The target was a winged helix-turn-helix domain-containing protein from Betaproteobacteria, of which the sequence studied may represent a single domain. Its binding site comprised a helical face rich in alanine and other nonpolar residues, together with neighboring loops and a short stretch of strand near the C-terminus. Charged side chains lay around the edges of this surface.

Target sequence: MPVEMPVETRVKTPEKILAALMARPDLTLAGLASSIGKSLSAVERATARLVREEKLRFVGPKKGGHWEVLE

The binder was an antibody Fv, with the starting sequences: VH: QVQLQESGPGLVKPSQTLSLSCTVSGGSISTVKYAWSWIRQYPGKGLEWIGYIVGGFYREYNPSLKSRITISQHTSENQFSLKLNSVTVADTAVYYCARISKKDVLSGALDIWGQGTMVTVSS VL: QSVLTQPPSASGSPGQSVTISCTGTSSFDLGGKYVSWYQHHPGKAPKLIISEDNKRPSGVPDRFSGSKSGNTASLTVSGLQAEDEAEYYCSSLRDGKIIVFGGGTKLTVL

A model of the two together, with the target as the first chain:
Amino acid sequence: MPVEMPVETRVKTPEKILAALMARPDLTLAGLASSIGKSLSAVERATARLVREEKLRFVGPKKGGHWEVLE
Amino acid sequence: QVQLQESGPGLVKPSQTLSLSCTVSGGSISTVKYAWSWIRQYPGKGLEWIGYIVGGFYREYNPSLKSRITISQHTSENQFSLKLNSVTVADTAVYYCARISKKDVLSGALDIWGQGTMVTVSS
Amino acid sequence: QSVLTQPPSASGSPGQSVTISCTGTSSFDLGGKYVSWYQHHPGKAPKLIISEDNKRPSGVPDRFSGSKSGNTASLTVSGLQAEDEAEYYCSSLRDGKIIVFGGGTKLTVL
């Protein structure tokens, strides 16, 4: 018997990252990983891909900067 | 022009779950550009933020209410919802839905509000 | 109890200026935070009139101005008109995620 997945379980890691960083642009990668329930390494890879795809960028100094969602 | 409109029952009995919907018109809810928020105003008193949802996934709740709140996004209906469990008379308020735009996330500014809906919790 | 303190009321005559204050606590200092202001006529939707301390959204008259010095934000309504009679709330962001409101100020136009 097929089970239709809830909308929230269909949200993929890149979309979870964009949603979290839109709401909390000051999150560290560790805080982001905790917030979306993924490993730090998974978040590091997905975030790097989003930056390469120009969907996300980090603005300002390494300490005290913030994330900017570009789409 | 984006508009928000609350809907739901005006009367709820103690111990029940309060369920409200907010319909978004003139724009799409299915984007990460906005946070979709709930706020309430007690009779003759000030405003209290309840929580918000972003992208159908990311949620932040007022810690004072967190154990009783669920906020969900219903993309096919262009709506988002509030469920507040185990209500008491203290939950009697005007409930508003409102929007935070991407440019306002560092301030929490709510740039568009609904008209509000009165909810009375009474036997 | 709110971490943002506003006077419960304020008043002025048509044409005058009124300033409404919003003060944080020692544990919630506004000096590093943005403050927003809302105008609320009962029975209507609240309206954002100031964001980021001093910015007016499109459509807000320039007689509304905001400022912040230290732990106190201020909303000034100049050239007071009857339609300005409303409740005014300040707001800010706690811990980067929790929206907090002041207790509100009822502005009466005499």

Residues of the heavy and light chains carry the prefixes H: and L:, those of the target carry none, and numbering is sequential along each chain. All structures and binding effects described here came from computation rather than measurement.

In the starting model, CDR-H2 lay across the helical face from Lys16 to Ala23, with H:Val32 of CDR-H1 alongside it. CDR-H3 reached Met22, Pro25 and the backbone of Val69, while CDR-L3 approached Arg24. Each mutant was compared with its parent, the best design available at that point.

The mutant H:Tyr58→Leu was predicted to bind far more weakly than the starting design. In CDR-H2, the tyrosine had covered Ala19, Ala20, Ala23 and Arg24, whereas leucine retained only Ala20. The neighboring H:Phe57 exchanged Ile36 for Ala19, and the hydrogen bond from the backbone of L:Gly96 to Arg24 disappeared. Alanines leave a shallow surface on a helix, and a broad ring was probably better able to cover it than a smaller, branched side chain.

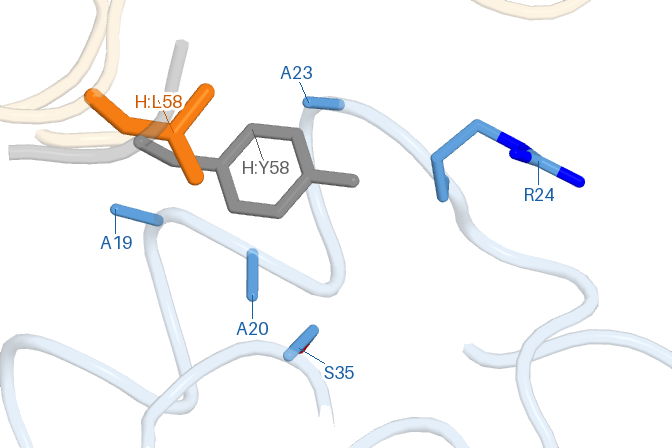
H:Tyr58→Leu beside Ala19, Ala20, Ala23, Arg24 and Ser35, with the old side chain in gray, the new one in orange and target residues in blue. These views use one predicted model apiece and draw its polar contacts as dashes; the text follows the consensus of the predictions, so the two can differ.

H:Phe57→Asp was predicted to be neutral. The phenylalanine, also in CDR-H2, had rested against Val11, Lys16 and Ile36. Aspartate gave up Ile36 but stayed against Val11 and Lys16, forming a salt bridge with the latter, and a further salt bridge appeared between H:Glu60 and Arg24. The new charge pairs may have offset the loss of nonpolar surface. With no net gain, the parent was retained.

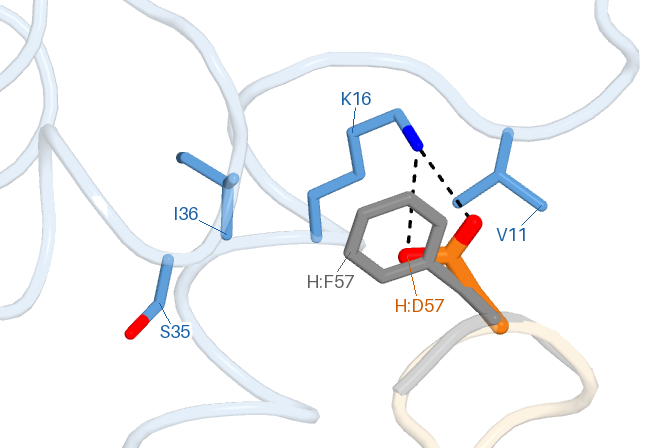
H:Phe57→Asp with target residues Val11, Lys16, Ser35 and Ile36.

The calculation was likewise indifferent to H:Arg59→His. This CDR-H2 arginine had formed a salt bridge with Glu8, and the shorter, largely uncharged histidine made no lasting contact with the target. The bridge therefore seemed to contribute little, as is common when water competes for both charged partners.

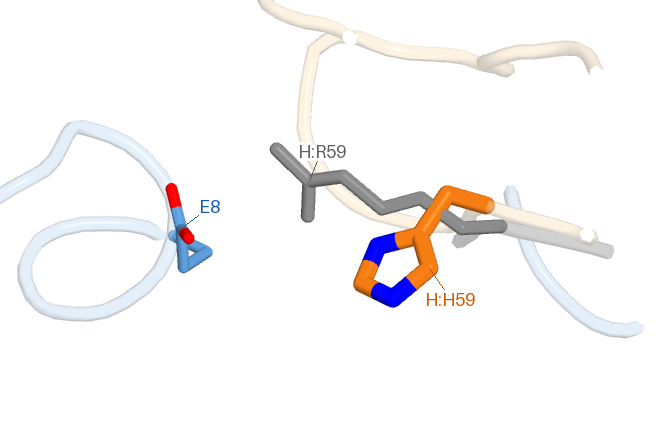
H:Arg59→His with Glu8 of the target.

H:Glu60→Phe was predicted to be deleterious. The glutamate in CDR-H2 had only grazed Arg24, and phenylalanine found no stable partner. The backbone hydrogen bond between L:Gly96 and Arg24 was also lost. Because Arg24 lay close to the similarly charged L:Lys97, a nearby acid may have eased their repulsion even without close contact, a role that an aromatic ring could not fill.

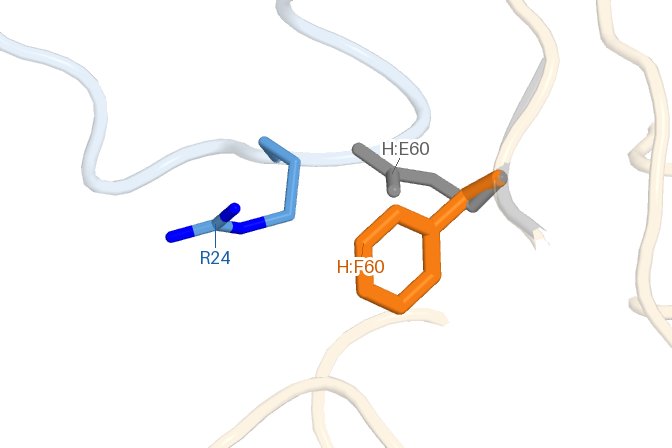
H:Glu60→Phe with Arg24 of the target.

By the model, H:Tyr58→Ser was much less likely to bind. The complex could no longer be placed with confidence, so no contacts could be assigned to the serine. Such a small polar residue would be expected to leave bare the patch from Ala19 to Arg24 that tyrosine had covered. Together with the leucine result, this suggested a need for a large side chain here.

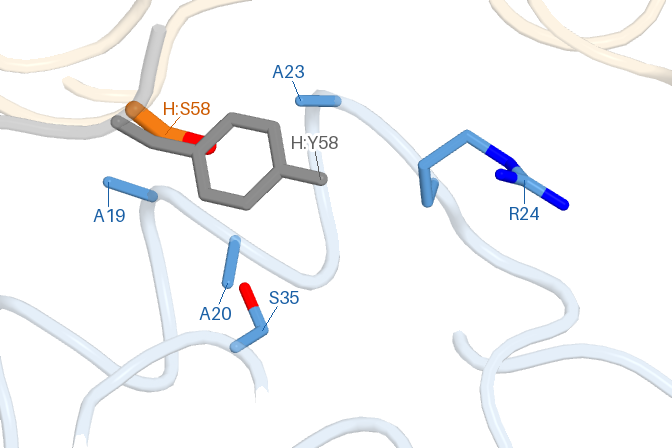
H:Tyr58→Ser with target residues Ala19, Ala20, Ala23, Arg24 and Ser35.

H:Lys33→Leu was predicted to boost binding. The lysine in CDR-H1 had made only glancing contact with Met22 and Glu71, while leucine settled against Glu71. In CDR-H3, H:Lys102 gained contact with Met22 and a salt bridge to Glu68. Removing a positive charge beside an acidic residue might have seemed costly, but the lysine had formed no salt bridge to lose. Leucine probably fitted this edge of the site better and may have allowed H:Lys102 to engage more fully. This mutant became the parent.

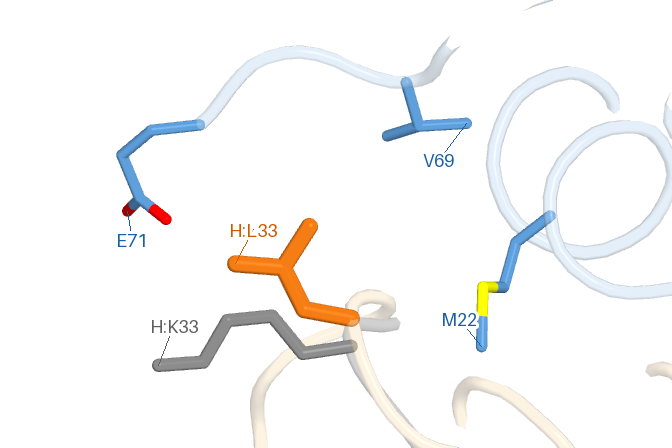
H:Lys33→Leu with target residues Met22, Val69 and Glu71.

H:Thr31→Ser left predicted binding essentially unchanged. Neither side chain at this CDR-H1 position touched the target consistently, so the removal of a methyl group had little to disturb. H:Lys102 lost its contact with Met22, apparently without consequence, and the change was not kept.

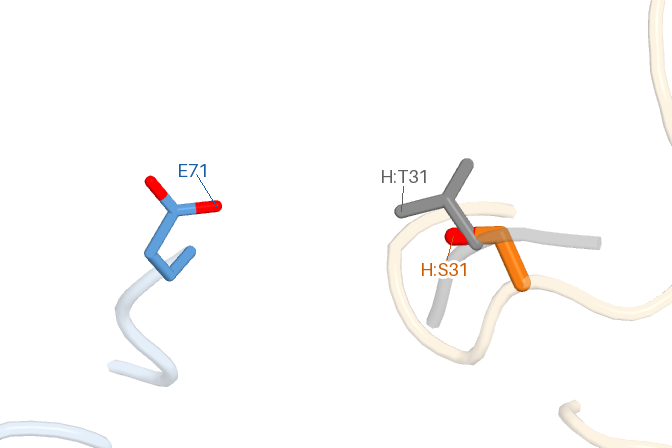
H:Thr31→Ser with Glu71 of the target.

Introduced into the parent carrying H:Leu33, H:Tyr58→Leu was disfavored by the calculation. Leucine now touched both Ala19 and Ala20, but still failed to reach Ala23 and Arg24 as tyrosine had. H:Tyr52 lost Ala23, and H:Phe57 again moved from Ile36 to Ala19. The penalty was less severe than in the starting design, yet its recurrence implied that hydrophobicity without sufficient breadth was inadequate at this position.

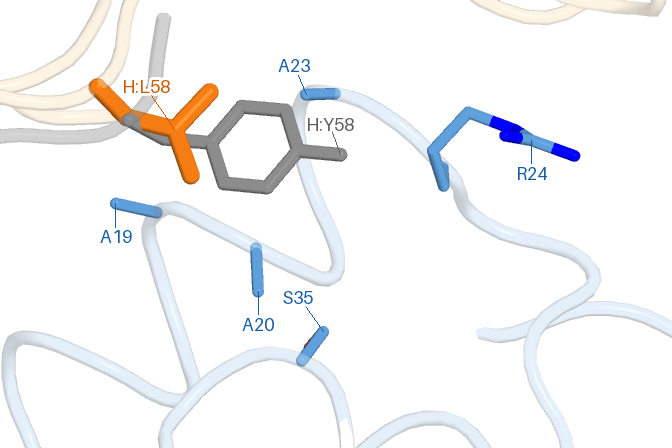
H:Tyr58→Leu in the H:Leu33 background, with target residues Ala19, Ala20, Ala23, Arg24 and Ser35.

A neutral effect was predicted for H:Val105→Ile. The valine in CDR-H3 had lain against Met22 and Pro25, whereas isoleucine touched Met22 and Ala23. H:Phe57 also lost a contact that it had made with Glu8 in this parent. The extra carbon appeared to redistribute the nonpolar contact without improving it, and valine was retained.

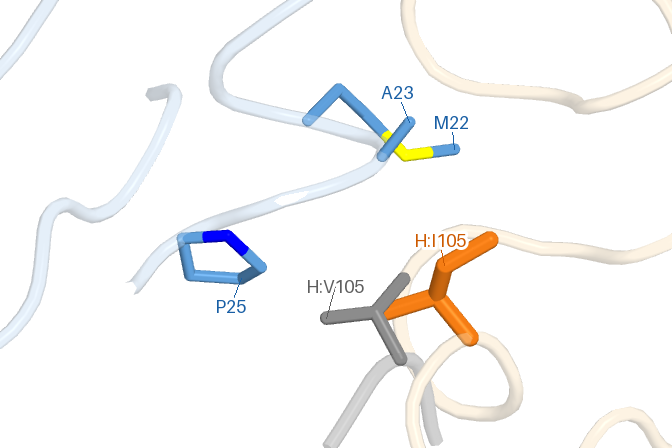
H:Val105→Ile with target residues Met22, Ala23 and Pro25.

H:Tyr52→Met was neither favored nor disfavored by the calculation. Methionine preserved the contact that this CDR-H2 tyrosine had made with Ala23. Elsewhere, H:Phe57 traded Ile36 for Ala19, and the salt bridge between H:Lys102 and Glu68 was lost. Neither the ring nor the hydroxyl of H:Tyr52 seemed to be required.

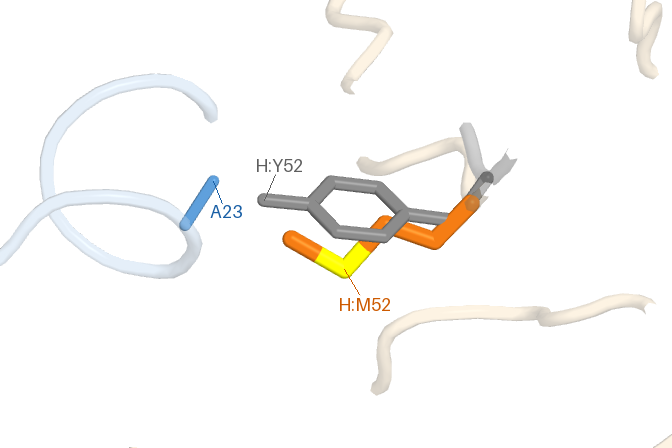
H:Tyr52→Met with Ala23 of the target.

The mutant H:Tyr52→His was also predicted to bind about as well as the parent. Histidine did not maintain the contact with Ala23, which was taken up by H:Val54 instead. H:Phe57 lost Val11, and the bridge from H:Lys102 to Glu68 was again absent. Position 52 of the heavy chain thus appeared tolerant, perhaps because neighboring residues could cover the same alanine. The tyrosine stayed in place.

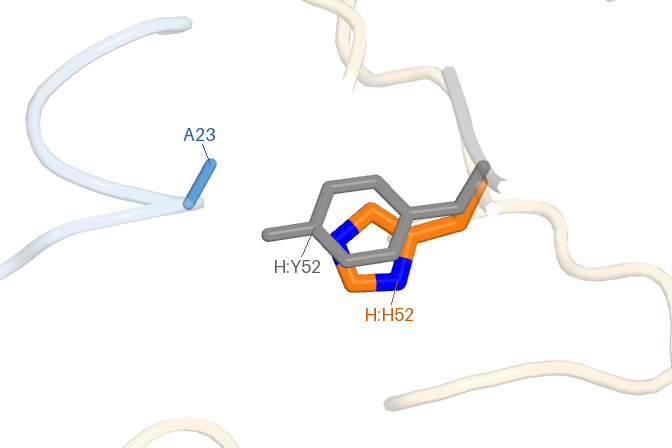
H:Tyr52→His with Ala23 of the target.

H:Phe57→Pro was predicted to diminish binding sharply. In this parent, phenylalanine touched Glu8, Val11, Lys16 and Ile36. Proline kept Val11 and Lys16 and added Ala19, while H:Lys102 lost Met22. These differences hardly accounted for so large a penalty, since aspartate had also relinquished Ile36 without harm. A more plausible cause lay in the backbone: proline restricts its torsion and lacks an amide hydrogen, and may have strained the loop immediately before H:Tyr58.

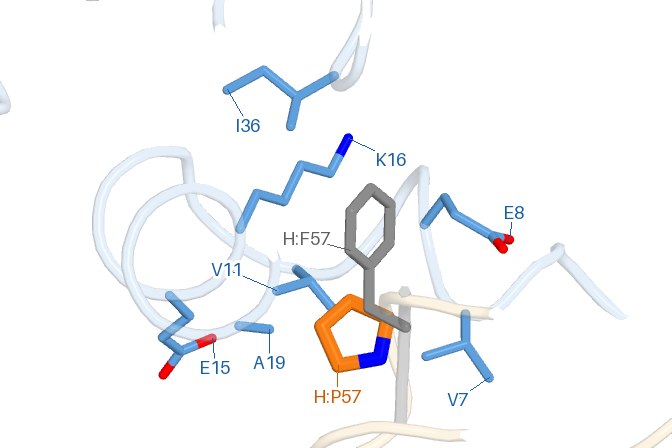
H:Phe57→Pro with target residues Val7, Glu8, Val11, Glu15, Lys16, Ala19 and Ile36.

H:Tyr58→Trp was predicted to bind more tightly than the parent. Tryptophan preserved the contacts of tyrosine with Ala19, Ala20, Ala23 and Arg24 and extended to Ser35, while H:Val105 gained Ala23. The larger indole ring presumably covered more of the shallow helical face, consistent with the losses predicted for leucine and serine. The change was carried forward alongside H:Leu33.

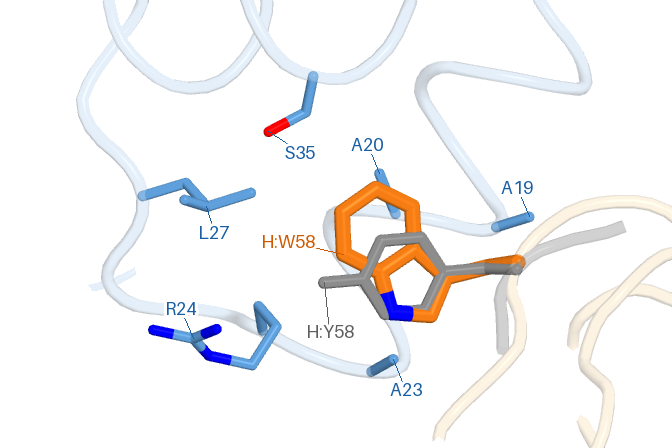
H:Tyr58→Trp with target residues Ala19, Ala20, Ala23, Arg24, Leu27 and Ser35.

In this new parent, H:Phe57→His had no appreciable predicted effect. Histidine retained Val11 and Lys16 and touched Val7 in place of Ile36. H:Leu33 gained Val69 and H:Leu106 gained His66, but H:Trp58 lost Arg24 and H:Val105 lost Ala23. The gains and losses apparently balanced, and phenylalanine was kept. As with aspartate, a polar residue was acceptable here, which supported a conformational explanation for the effect of proline.

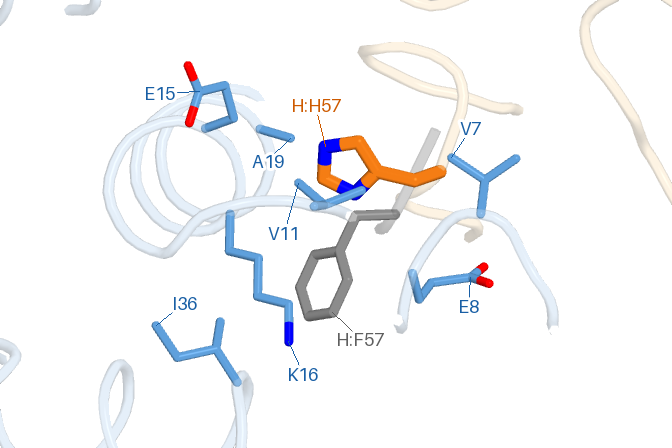
H:Phe57→His with target residues Val7, Glu8, Val11, Glu15, Lys16, Ala19 and Ile36.

The model rated H:Leu33→Pro as less likely to bind. Proline touched Met22 and Val69 rather than Glu71, so the position itself remained engaged. However, the adjacent H:Val32 lost both Leu18 and Ala19, and H:Tyr52 lost Ala23. The rigid residue probably reshaped CDR-H1 and drew its neighbor away from the helix. Nonpolar character alone was therefore insufficient, and leucine was retained.

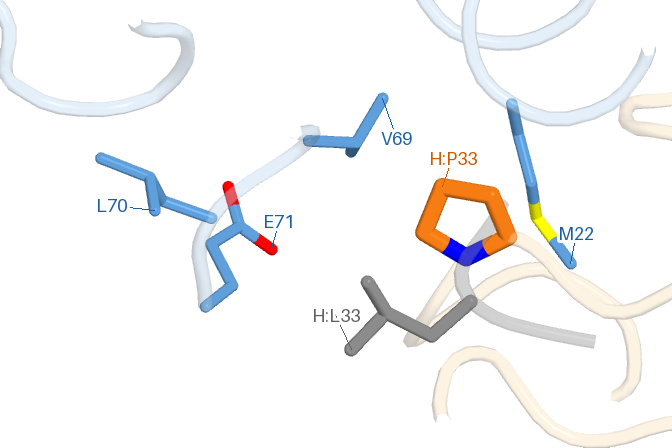
H:Leu33→Pro with target residues Met22, Val69, Leu70 and Glu71.

H:Arg59→Leu was neutral according to the calculation. In this parent the arginine had no persistent contact with the target, and leucine made none either. In agreement with the histidine mutant, this suggested that the pairing with Glu8 was intermittent and dispensable. The parent was left as it was.

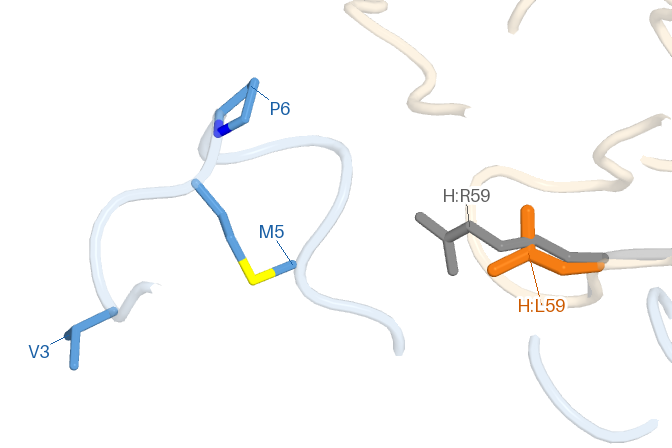
H:Arg59→Leu with target residues Val3, Met5 and Pro6.

H:Gly56→Phe was predicted to be beneficial. The glycine in CDR-H2 had only brushed Val11, whereas the added ring lay against Val7, near the N-terminus of the target. H:Leu33 gained Val69, and H:Val105 lost Met22. The benefit most plausibly came from burying nonpolar surface that glycine, with no side chain, could not reach. This change was adopted.

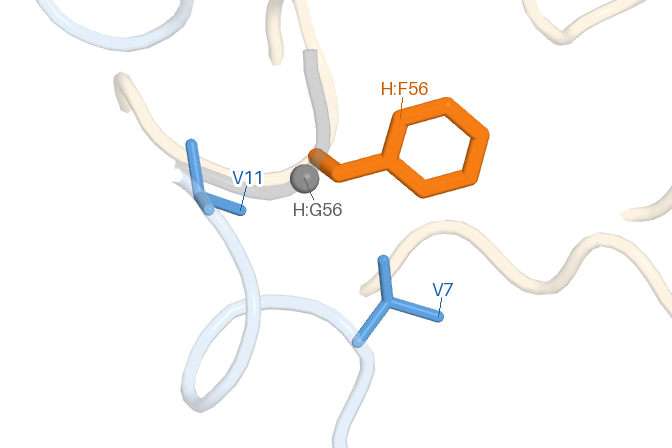
H:Gly56→Phe with target residues Val7 and Val11.

The best design overall was thus H:Lys33→Leu + H:Gly56→Phe + H:Tyr58→Trp, with the light chain unaltered. It was very strongly favored over the starting design by the calculation, and its interface was modelled with confidence.

Its sequences were: VH: QVQLQESGPGLVKPSQTLSLSCTVSGGSISTVLYAWSWIRQYPGKGLEWIGYIVGFFWREYNPSLKSRITISQHTSENQFSLKLNSVTVADTAVYYCARISKKDVLSGALDIWGQGTMVTVSS VL: QSVLTQPPSASGSPGQSVTISCTGTSSFDLGGKYVSWYQHHPGKAPKLIISEDNKRPSGVPDRFSGSKSGNTASLTVSGLQAEDEAEYYCSSLRDGKIIVFGGGTKLTVL

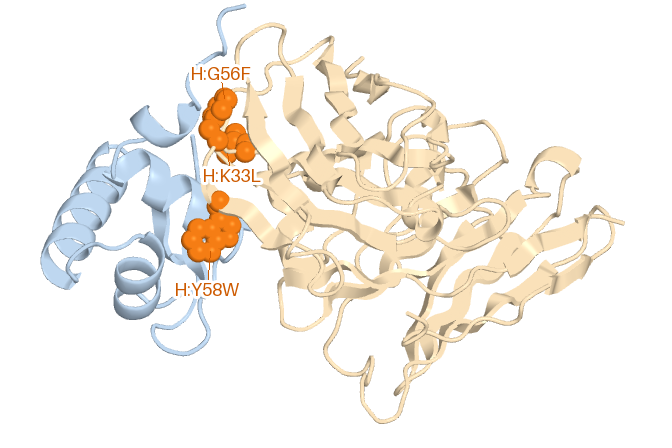
The final complex, with the target in pale blue, the binder in pale orange and side chains that differ from the start as orange spheres.

Taken together, the predictions favored a binder that spread large nonpolar side chains over the helical face and its margins. The clearest requirement was a broad aromatic residue at H:58, preferably tryptophan, covering Ala19, Ala20, Ala23 and Arg24 and reaching Ser35. On either side, the model preferred phenylalanine to glycine at H:56, against Val7, and leucine to lysine or proline at H:33, against Val69 and Glu71. H:Val32, H:Val54, H:Lys102 and H:Leu106 completed the modelled interface over Leu18, Ala19, Met22, Pro25 and the strand at Glu68 and Val69, although their importance was not tested by substitution.

Charge was a less consistent guide. Glutamate at H:60, which paired with Arg24 in the final model, was preferred to phenylalanine, but the salt bridge from H:Arg59 to Glu8 appeared optional. H:31, H:52, H:59 and H:105 accepted the replacements tried, and H:57 accepted aspartate or histidine beside Val11 and Lys16. The predictions argued against smaller, nonaromatic residues at H:58, against exchanging the acid at H:60 for a hydrophobic ring, and against proline at H:33 or H:57, where the shape of the loop probably mattered more than any contact the new side chain could offer.